The target was the RteC protein from Alistipes, or possibly one domain of it: MKNCICDKHSLQASLLKSAIQLTNFEIRLIFTRLRYPSIADPVSAEVPKSPLFLSEQFTPTDIMELATALQLSGAIRRIDGTRIDLATLVDVLSGTFNVRINNPEQCRHAVVNRKLRLTRFLDFLRNNLIAYSQR

The starting design was a minibinder of 67 residues: SKQMERLVAMYADVLSRRLDLRSLLQNALTGSDREQREALDKVERMDVKNQAALGEADALAAKIAAQ

Backbone model:
């Protein structure tokens, strides 16, 4: 059985191809800025902090649901091991997905008070993992 | 294994050339309109060759997978 050697080079090729695809994405962003400067017209607060965005069928409220659940779970910790506060967690997540959440506590109250679909986004994520595991 | 080593080398070369393309474009972002147009034209020509090299690497990958 010679799986270890084949696995190493196969993994290297896969990682390099993924890096090529990421670099292609970055090049396309710069191309867009150069060809269509009005699309890239920056307001200082509008500069993207990451290459990740929500698809149009999801909203900032879905991010708030996720953030609230993570904060309440105690799973997310600062480097010194202490629990993270909601505002800081929301700042990181909103930056990661380029989402605007101006008032995290007001948004958290809106999420918590959604009586019919309190865990709508979390249920969607859970069901996706279950469906994948059954494939 | 010789074919996999060659594939890794081919993808590494493609990536290196794409990073050079990115640097050229990044430097043009602060340039004049003329410098930006010249960079776009140059990158389009360089990209043709880089895409051809990527196609050759992908063809080798497909050949290996068929073995």
């Amino acid at each position: 059985m010679k799986n270890c050697i084949c696995d190493k080079h196969s993994l290297q090729a896969s990682l390099l191809k993924s890096a090529i695809q990421l670099t292609n994405f970055e090049i396309r962003l710069i191309f867009t800025r150069l060809r269509y400067p009005s699309i890239a017209d920056p307001v200082s607060a509008e500069v993207p902090k990451s290459p990740l965005f929500l698809s149009e069928q999801f909203t900032p409220t879905d991010i708030m649901e996720l953030a609230t659940a993570l904060q309440l779970s105690g799973a997310i910790r600062r480097i010194d091991g202490t629990r993270i506060d909601l505002a800081t967690l929301v700042d990181v997540l909103s930056g990661t997905f380029n989402v605007r959440i101006n008032n995290p506590e007001q948004c958290r109250h809106a999420v918590v008070n959604r009586k019919l679909r309190l865990t709508r986004f979390l249920d969607f994520l859970r069901n996706n993992l279950i469906a994948y595991s059954q494939r | 294994s010789k074919q996999m080593e060659r594939l890794v080398a081919m993808y590494a070369d493609v990536l290196s050339r794409r990073l050079d393309l990115r640097s050229l474009l990044q430097n043009a972002l602060t340039g004049s309109d003329r410098e930006q147009r010249e960079a776009l034209d140059k990158v389009e020509r360089m990209d043709v060759k880089n895409q051809a090299a990527l196609g050759e690497a992908d063809a080798l990958a497909a050949k290996i997978a068929a073995q």

The site was a helical stretch of the target from His9 to Arg35, with a hydrophobic strip formed by Ala13, Leu16, Ile20, Ile27, Ile30, Phe31 and Leu34. The binder's first helix lay along this strip, and its second helix added contacts alongside. Salt bridges joined binder Arg22, Glu44 and Asp58 to target Glu26, Arg35 and Lys17, respectively.

Each step made one mutation in the incumbent, the best binder design so far, and was judged against it. However plausible, the structures and binding effects described here were computed, not measured.

The first step changed aspartate 33 to proline, at a position in the second helix with no lasting hold on the target. The variant was a better predicted binder and became the incumbent. Proline made no stable contact either, although binder Glu44 now rested against target Phe31. Any benefit was probably indirect, arising from a local adjustment or the removal of a negative charge.

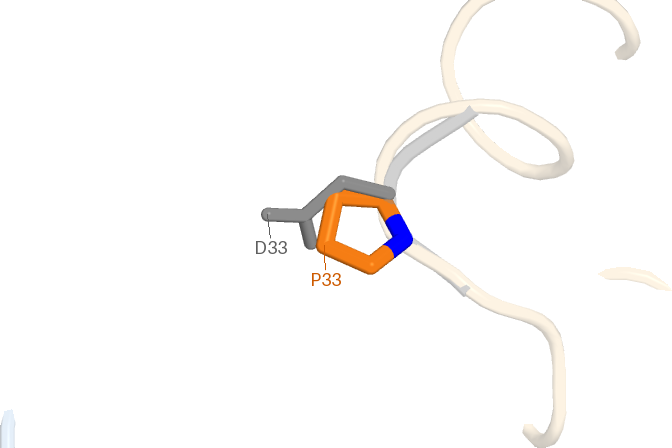
Aspartate 33 to proline, with the old side chain gray and the new one orange; target residues, blue in close-ups, are too distant to appear here. Only one of the repeated predictions is pictured each time, with dashes for its possible hydrogen bonds; only those that persist from model to model count as bonds in the text.

Next came leucine 25 to tryptophan, in the first helix, where the leucine nestled among target Ile27, Ile30 and Phe31. This mutation was expected to hurt badly and was dropped. The variant could not be placed reliably on the target, so its contacts were unknown. The large indole ring may have been too much for a space that suited leucine.

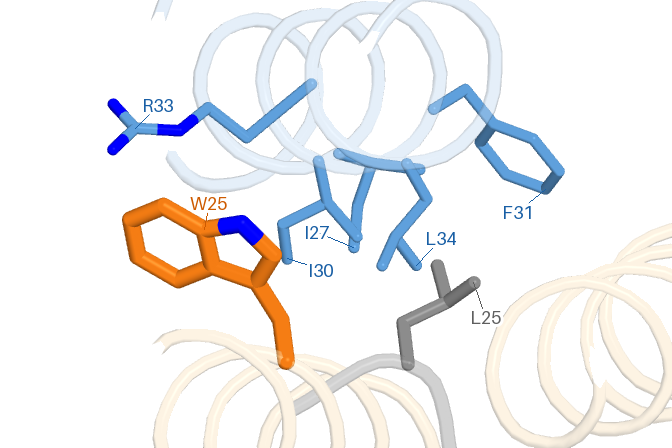
Leucine 25 to tryptophan, with target Ile27, Ile30, Phe31, Arg33 and Leu34.

In the second helix, valine 43 to glycine removed a side chain that lay against target Phe31. The result was a better predicted binder, and the glycine was kept. It only grazed the ring, but binder Asp47 gained contact with that ring and a salt bridge to target Arg28. Binder Gln26 also reached target Ile30, while binder Leu25 lost target Ile27. Removing bulk probably let the second helix settle closer.

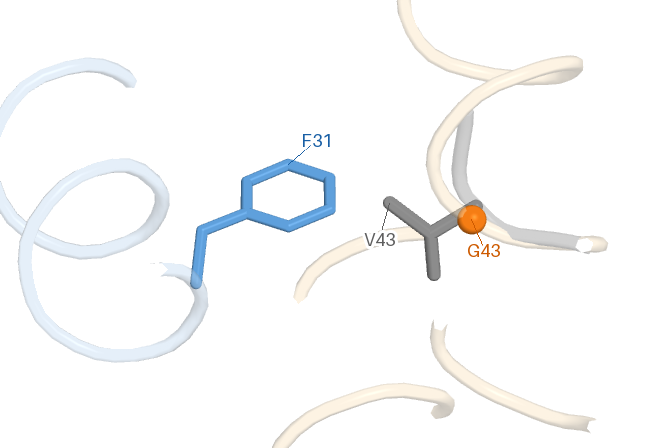
Valine 43 to glycine, beside target Phe31.

Binder Leu25 now touched target Ile30, Phe31 and Leu34, and the following step changed leucine 25 to glutamate. A far poorer predicted binder resulted, so leucine stayed. Glutamate reached the same three residues, which suggested a problem of chemistry: a carboxylate among nonpolar side chains gives up water without gaining a partner for its charge.

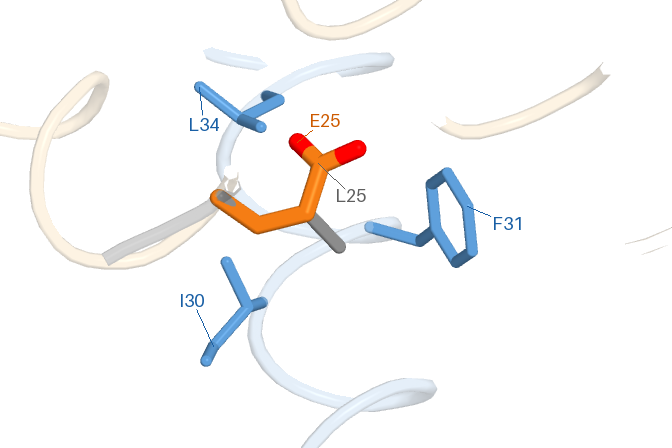
Leucine 25 to glutamate, with target Ile30, Phe31 and Leu34.

Mutating glutamate 44 to aspartate shortened the second-helix side chain that paired with target Arg35. Predicted binding hardly moved, and the incumbent stood. Aspartate formed the same salt bridge, so the extra reach of glutamate seemed unnecessary.

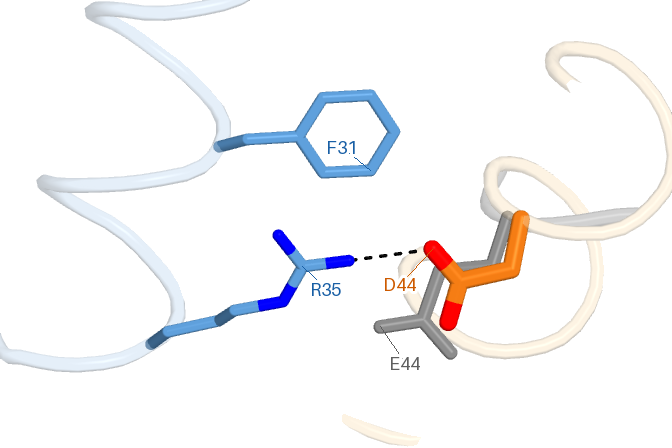
Glutamate 44 to aspartate, near target Phe31 and Arg35.

Farther along that helix, glutamine 51 to histidine replaced a residue that just brushed target Asn24 and Arg28. It was expected neither to help nor to hurt, and was not kept. Histidine found no regular partner, and binder Arg18 lost its hydrogen bond to target Asn24, apparently at little cost.

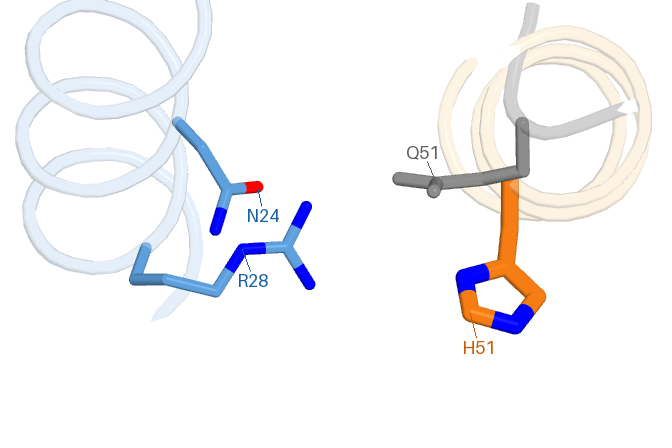
Glutamine 51 to histidine, near target Asn24 and Arg28.

With glycine 43 to isoleucine, a side chain returned to the position that now scarcely met target Phe31. This was a much poorer predicted binder, and glycine remained. Isoleucine pressed on the ring, and binder Leu25 regained target Ile27, but binder Leu21, Leu25 and Asp47 lost target Ile27, Leu34 and Phe31, respectively. Like valine, isoleucine probably acted as a wedge, making its own contact at the expense of its neighbors.

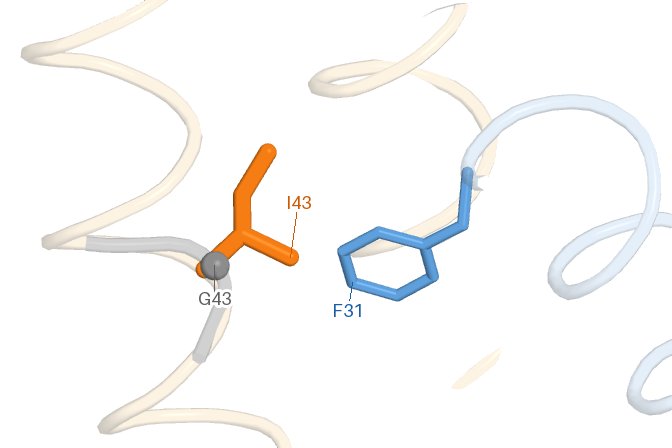
Glycine 43 to isoleucine, beside target Phe31.

In the first helix, valine 14 to tryptophan enlarged a residue resting on target Ile20. The mutation was expected to hurt and was set aside. Tryptophan kept that contact, but binder Leu54 lost its own with the same isoleucine. Binder Arg18 no longer packed against target Asn24, and the bridge from binder Asp47 to target Arg28 broke. The ring seemed to displace parts of both helices.

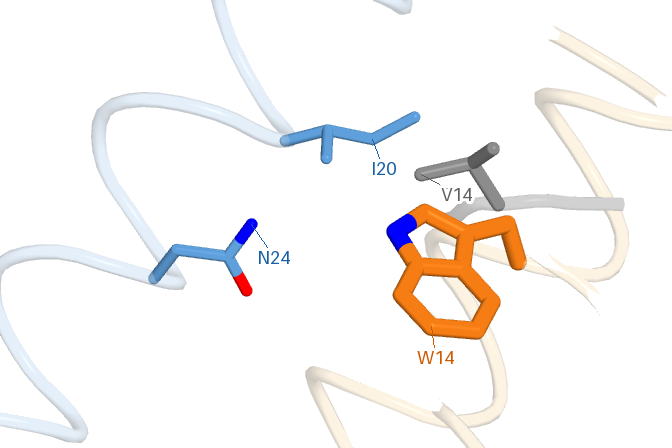
Valine 14 to tryptophan, with target Ile20 and Asn24.

Near the binder's amino terminus, valine 8 to tyrosine altered a contact with target His9, Gln12 and Ala13. The variant was a far poorer predicted binder and was discarded. Tyrosine retained target Gln12 and reached Leu16, but left His9 and Ala13. A compact side chain probably fitted over the small alanine in a way the long aromatic one could not.

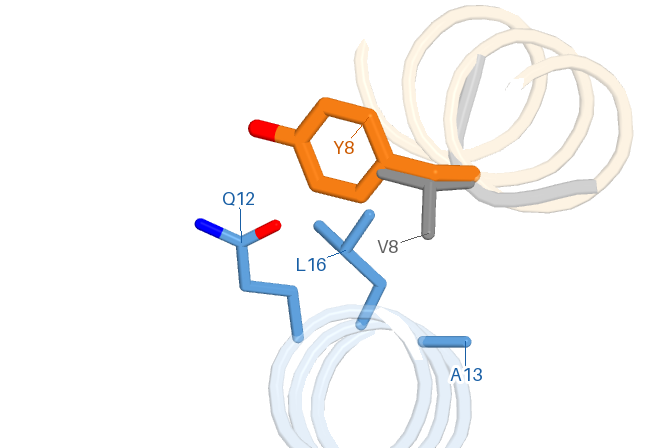
Valine 8 to tyrosine, with target Gln12, Ala13 and Leu16.

At the opposite end of the site, glutamine 36 to phenylalanine changed a second-helix residue that leaned on target Leu34. It was expected to hurt severely, so the incumbent held. Phenylalanine still met that leucine, while binder Leu29 lost target Arg33. The rigid ring may have crowded this end, though so small a contact change did not explain the size of the penalty.

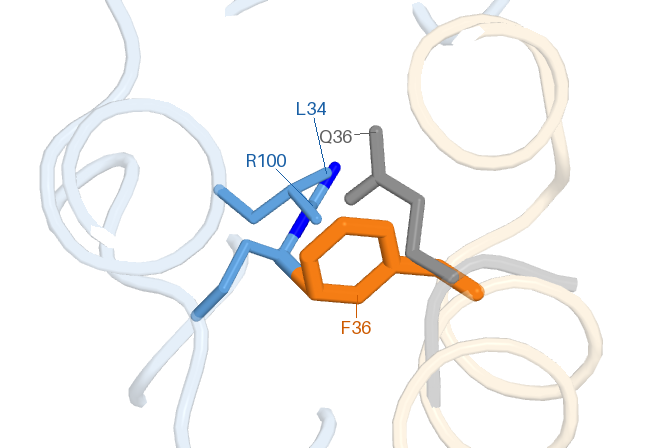
Glutamine 36 to phenylalanine, with target Leu34 and Arg100.

The next mutation, arginine 18 to methionine, fell midway along the first helix. Arginine lay across target Thr23, Asn24 and Ile27 and hydrogen-bonded to the asparagine. The change was expected to help, and this variant became the incumbent. Methionine gave up the hydrogen bond and touched target Ile20, Asn24 and Ile27. A flexible, nonpolar chain likely suited the space between two isoleucines better than a charged one.

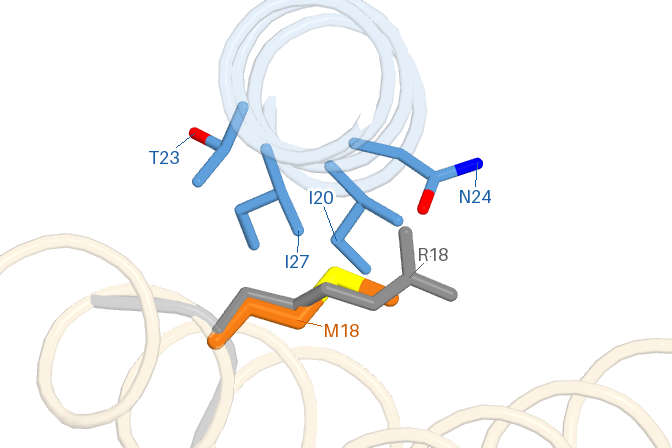
Arginine 18 to methionine, with target Ile20, Thr23, Asn24 and Ile27.

Changing glutamate 44 to arginine reversed the charge of a residue that touched target Phe31 and paired with target Arg35. The variant was neither a better nor a poorer predicted binder, and glutamate stayed. Arginine lost the salt bridge and only skimmed the ring. That bridge probably contributed little, as is common when water competes for both charges.

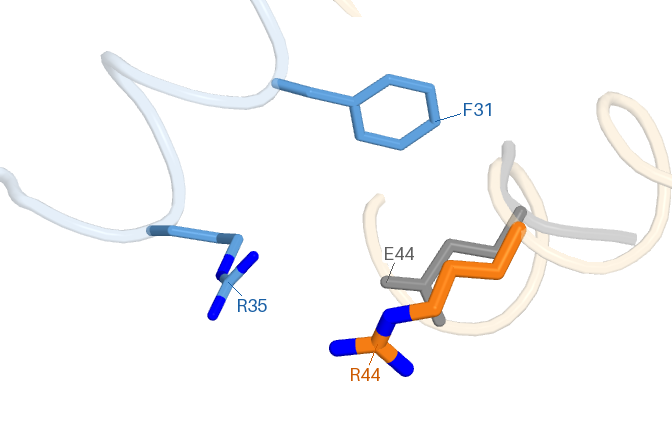
Glutamate 44 to arginine, near target Phe31 and Arg35.

In this incumbent, binder Gln51 hydrogen-bonded to target Asn24. Mutating glutamine 51 to tyrosine left predicted binding about level, and the change was not adopted. Tyrosine bonded to the same asparagine, suggesting room for a larger polar group but no reward for it.

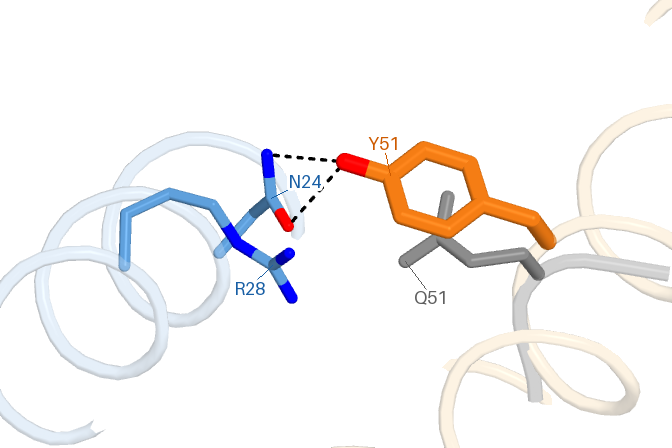
Glutamine 51 to tyrosine, near target Asn24 and Arg28.

Proline 33 to lysine revisited a position that still had no consistent target contact. No real effect on binding was expected, and proline was retained. Lysine likewise found no lasting partner. Because two such different residues performed alike, the earlier gain may have owed more to losing aspartate than to proline's rigidity.

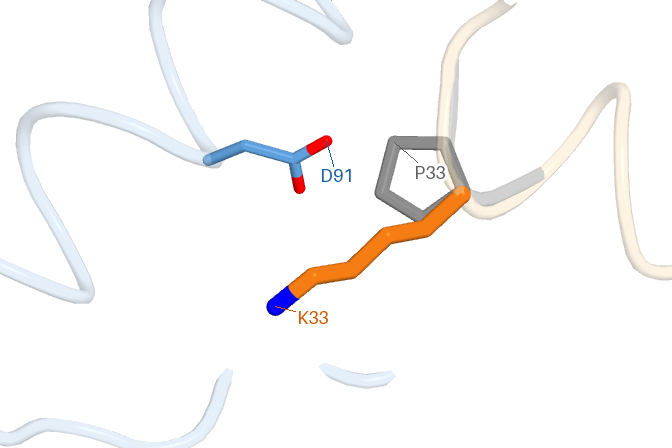
Proline 33 to lysine, with target Asp91.

On the first helix, arginine 22 to lysine replaced a residue that lay against target Glu26 and Ile27 and formed a salt bridge with the glutamate. The two designs were comparable predicted binders, so arginine remained. Lysine preserved the bridge and the isoleucine contact; either long, positive side chain appeared to serve.

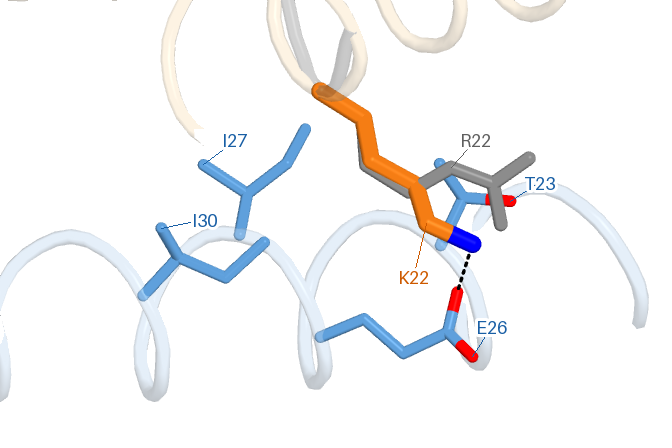
Arginine 22 to lysine, with target Thr23, Glu26, Ile27 and Ile30.

Glutamine 51 to glutamate put a charge on the side chain that hydrogen-bonded to target Asn24. This was expected to make little difference and was not carried forward. Glutamate made only glancing contact with the asparagine, while binder Met18 gained target Thr23 and binder Leu7 lost target Ala13. The hydrogen bond seemed dispensable.

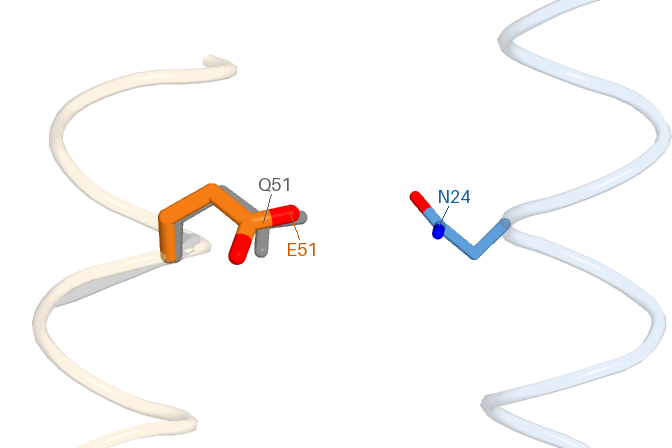
Glutamine 51 to glutamate, beside target Asn24.

Another step changed glutamine 36 to valine, where the binder met target Leu34. Predicted binding was essentially unchanged, and the incumbent stayed. Valine maintained the contact, so the earlier trouble with phenylalanine more likely came from size or shape than from lost polarity.

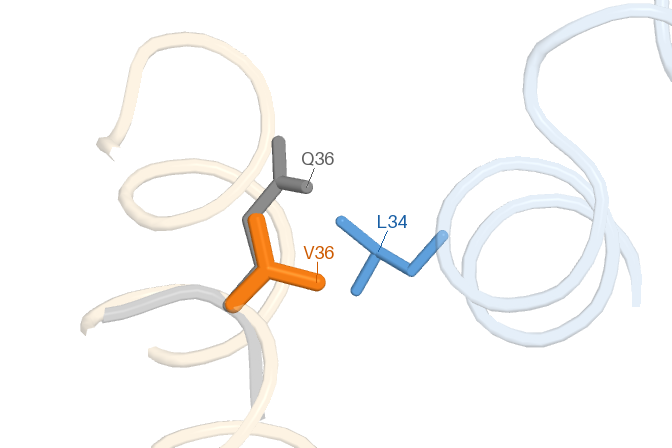
Glutamine 36 to valine, beside target Leu34.

Mutating glutamine 26 to threonine shortened a first-helix side chain lying on target Ile30. It gave a similar predicted binder and was not kept. Threonine hardly reached the isoleucine, and binder Leu7 slipped off target Ala13, suggesting that neither contact bore much weight.

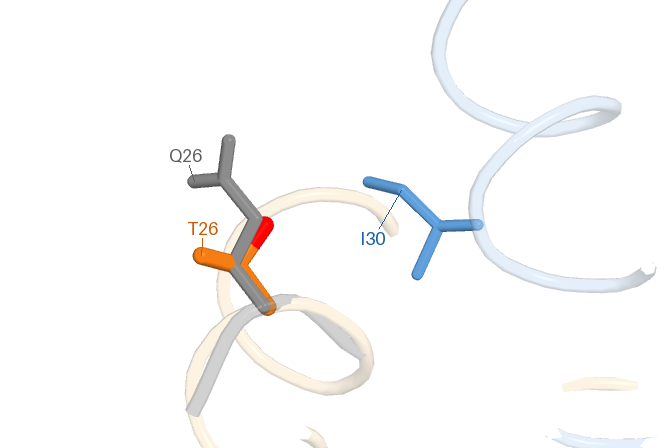
Glutamine 26 to threonine, beside target Ile30.

The best design combined aspartate 33 to proline, valine 43 to glycine and arginine 18 to methionine. It was a far better predicted binder than the start, with a confidently modelled interface. Its sequence was: SKQMERLVAMYADVLSRMLDLRSLLQNALTGSPREQREALDKGERMDVKNQAALGEADALAAKIAAQ

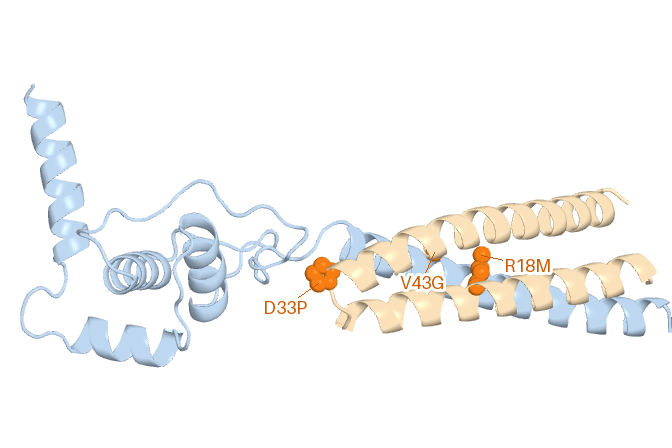
The final complex, with the target pale blue, the binder pale orange and the side chains that differ from the start as orange spheres.

Against this target, the predictions favored nonpolar side chains of moderate size along the binder's first helix: Val8 over target Ala13, Val14 on target Ile20, Met18 between target Ile20 and Ile27, and Leu25 against target Ile30, Phe31 and Leu34. Binder Tyr11, Leu15, Leu29 and Leu40 also covered the strip, although they were never varied. On the second helix, the preference was for glycine at 43, leaving room for target Phe31, and for proline or lysine in place of aspartate at 33.

The binder's polar positions 22, 26, 44 and 51 tolerated every substitution tried, and position 36 accepted glutamine or valine. The designs with the best predicted binding avoided aromatic bulk at binder positions 8, 14, 25 and 36, a branched side chain at 43, and charge against the hydrophobic strip at 18 or 25.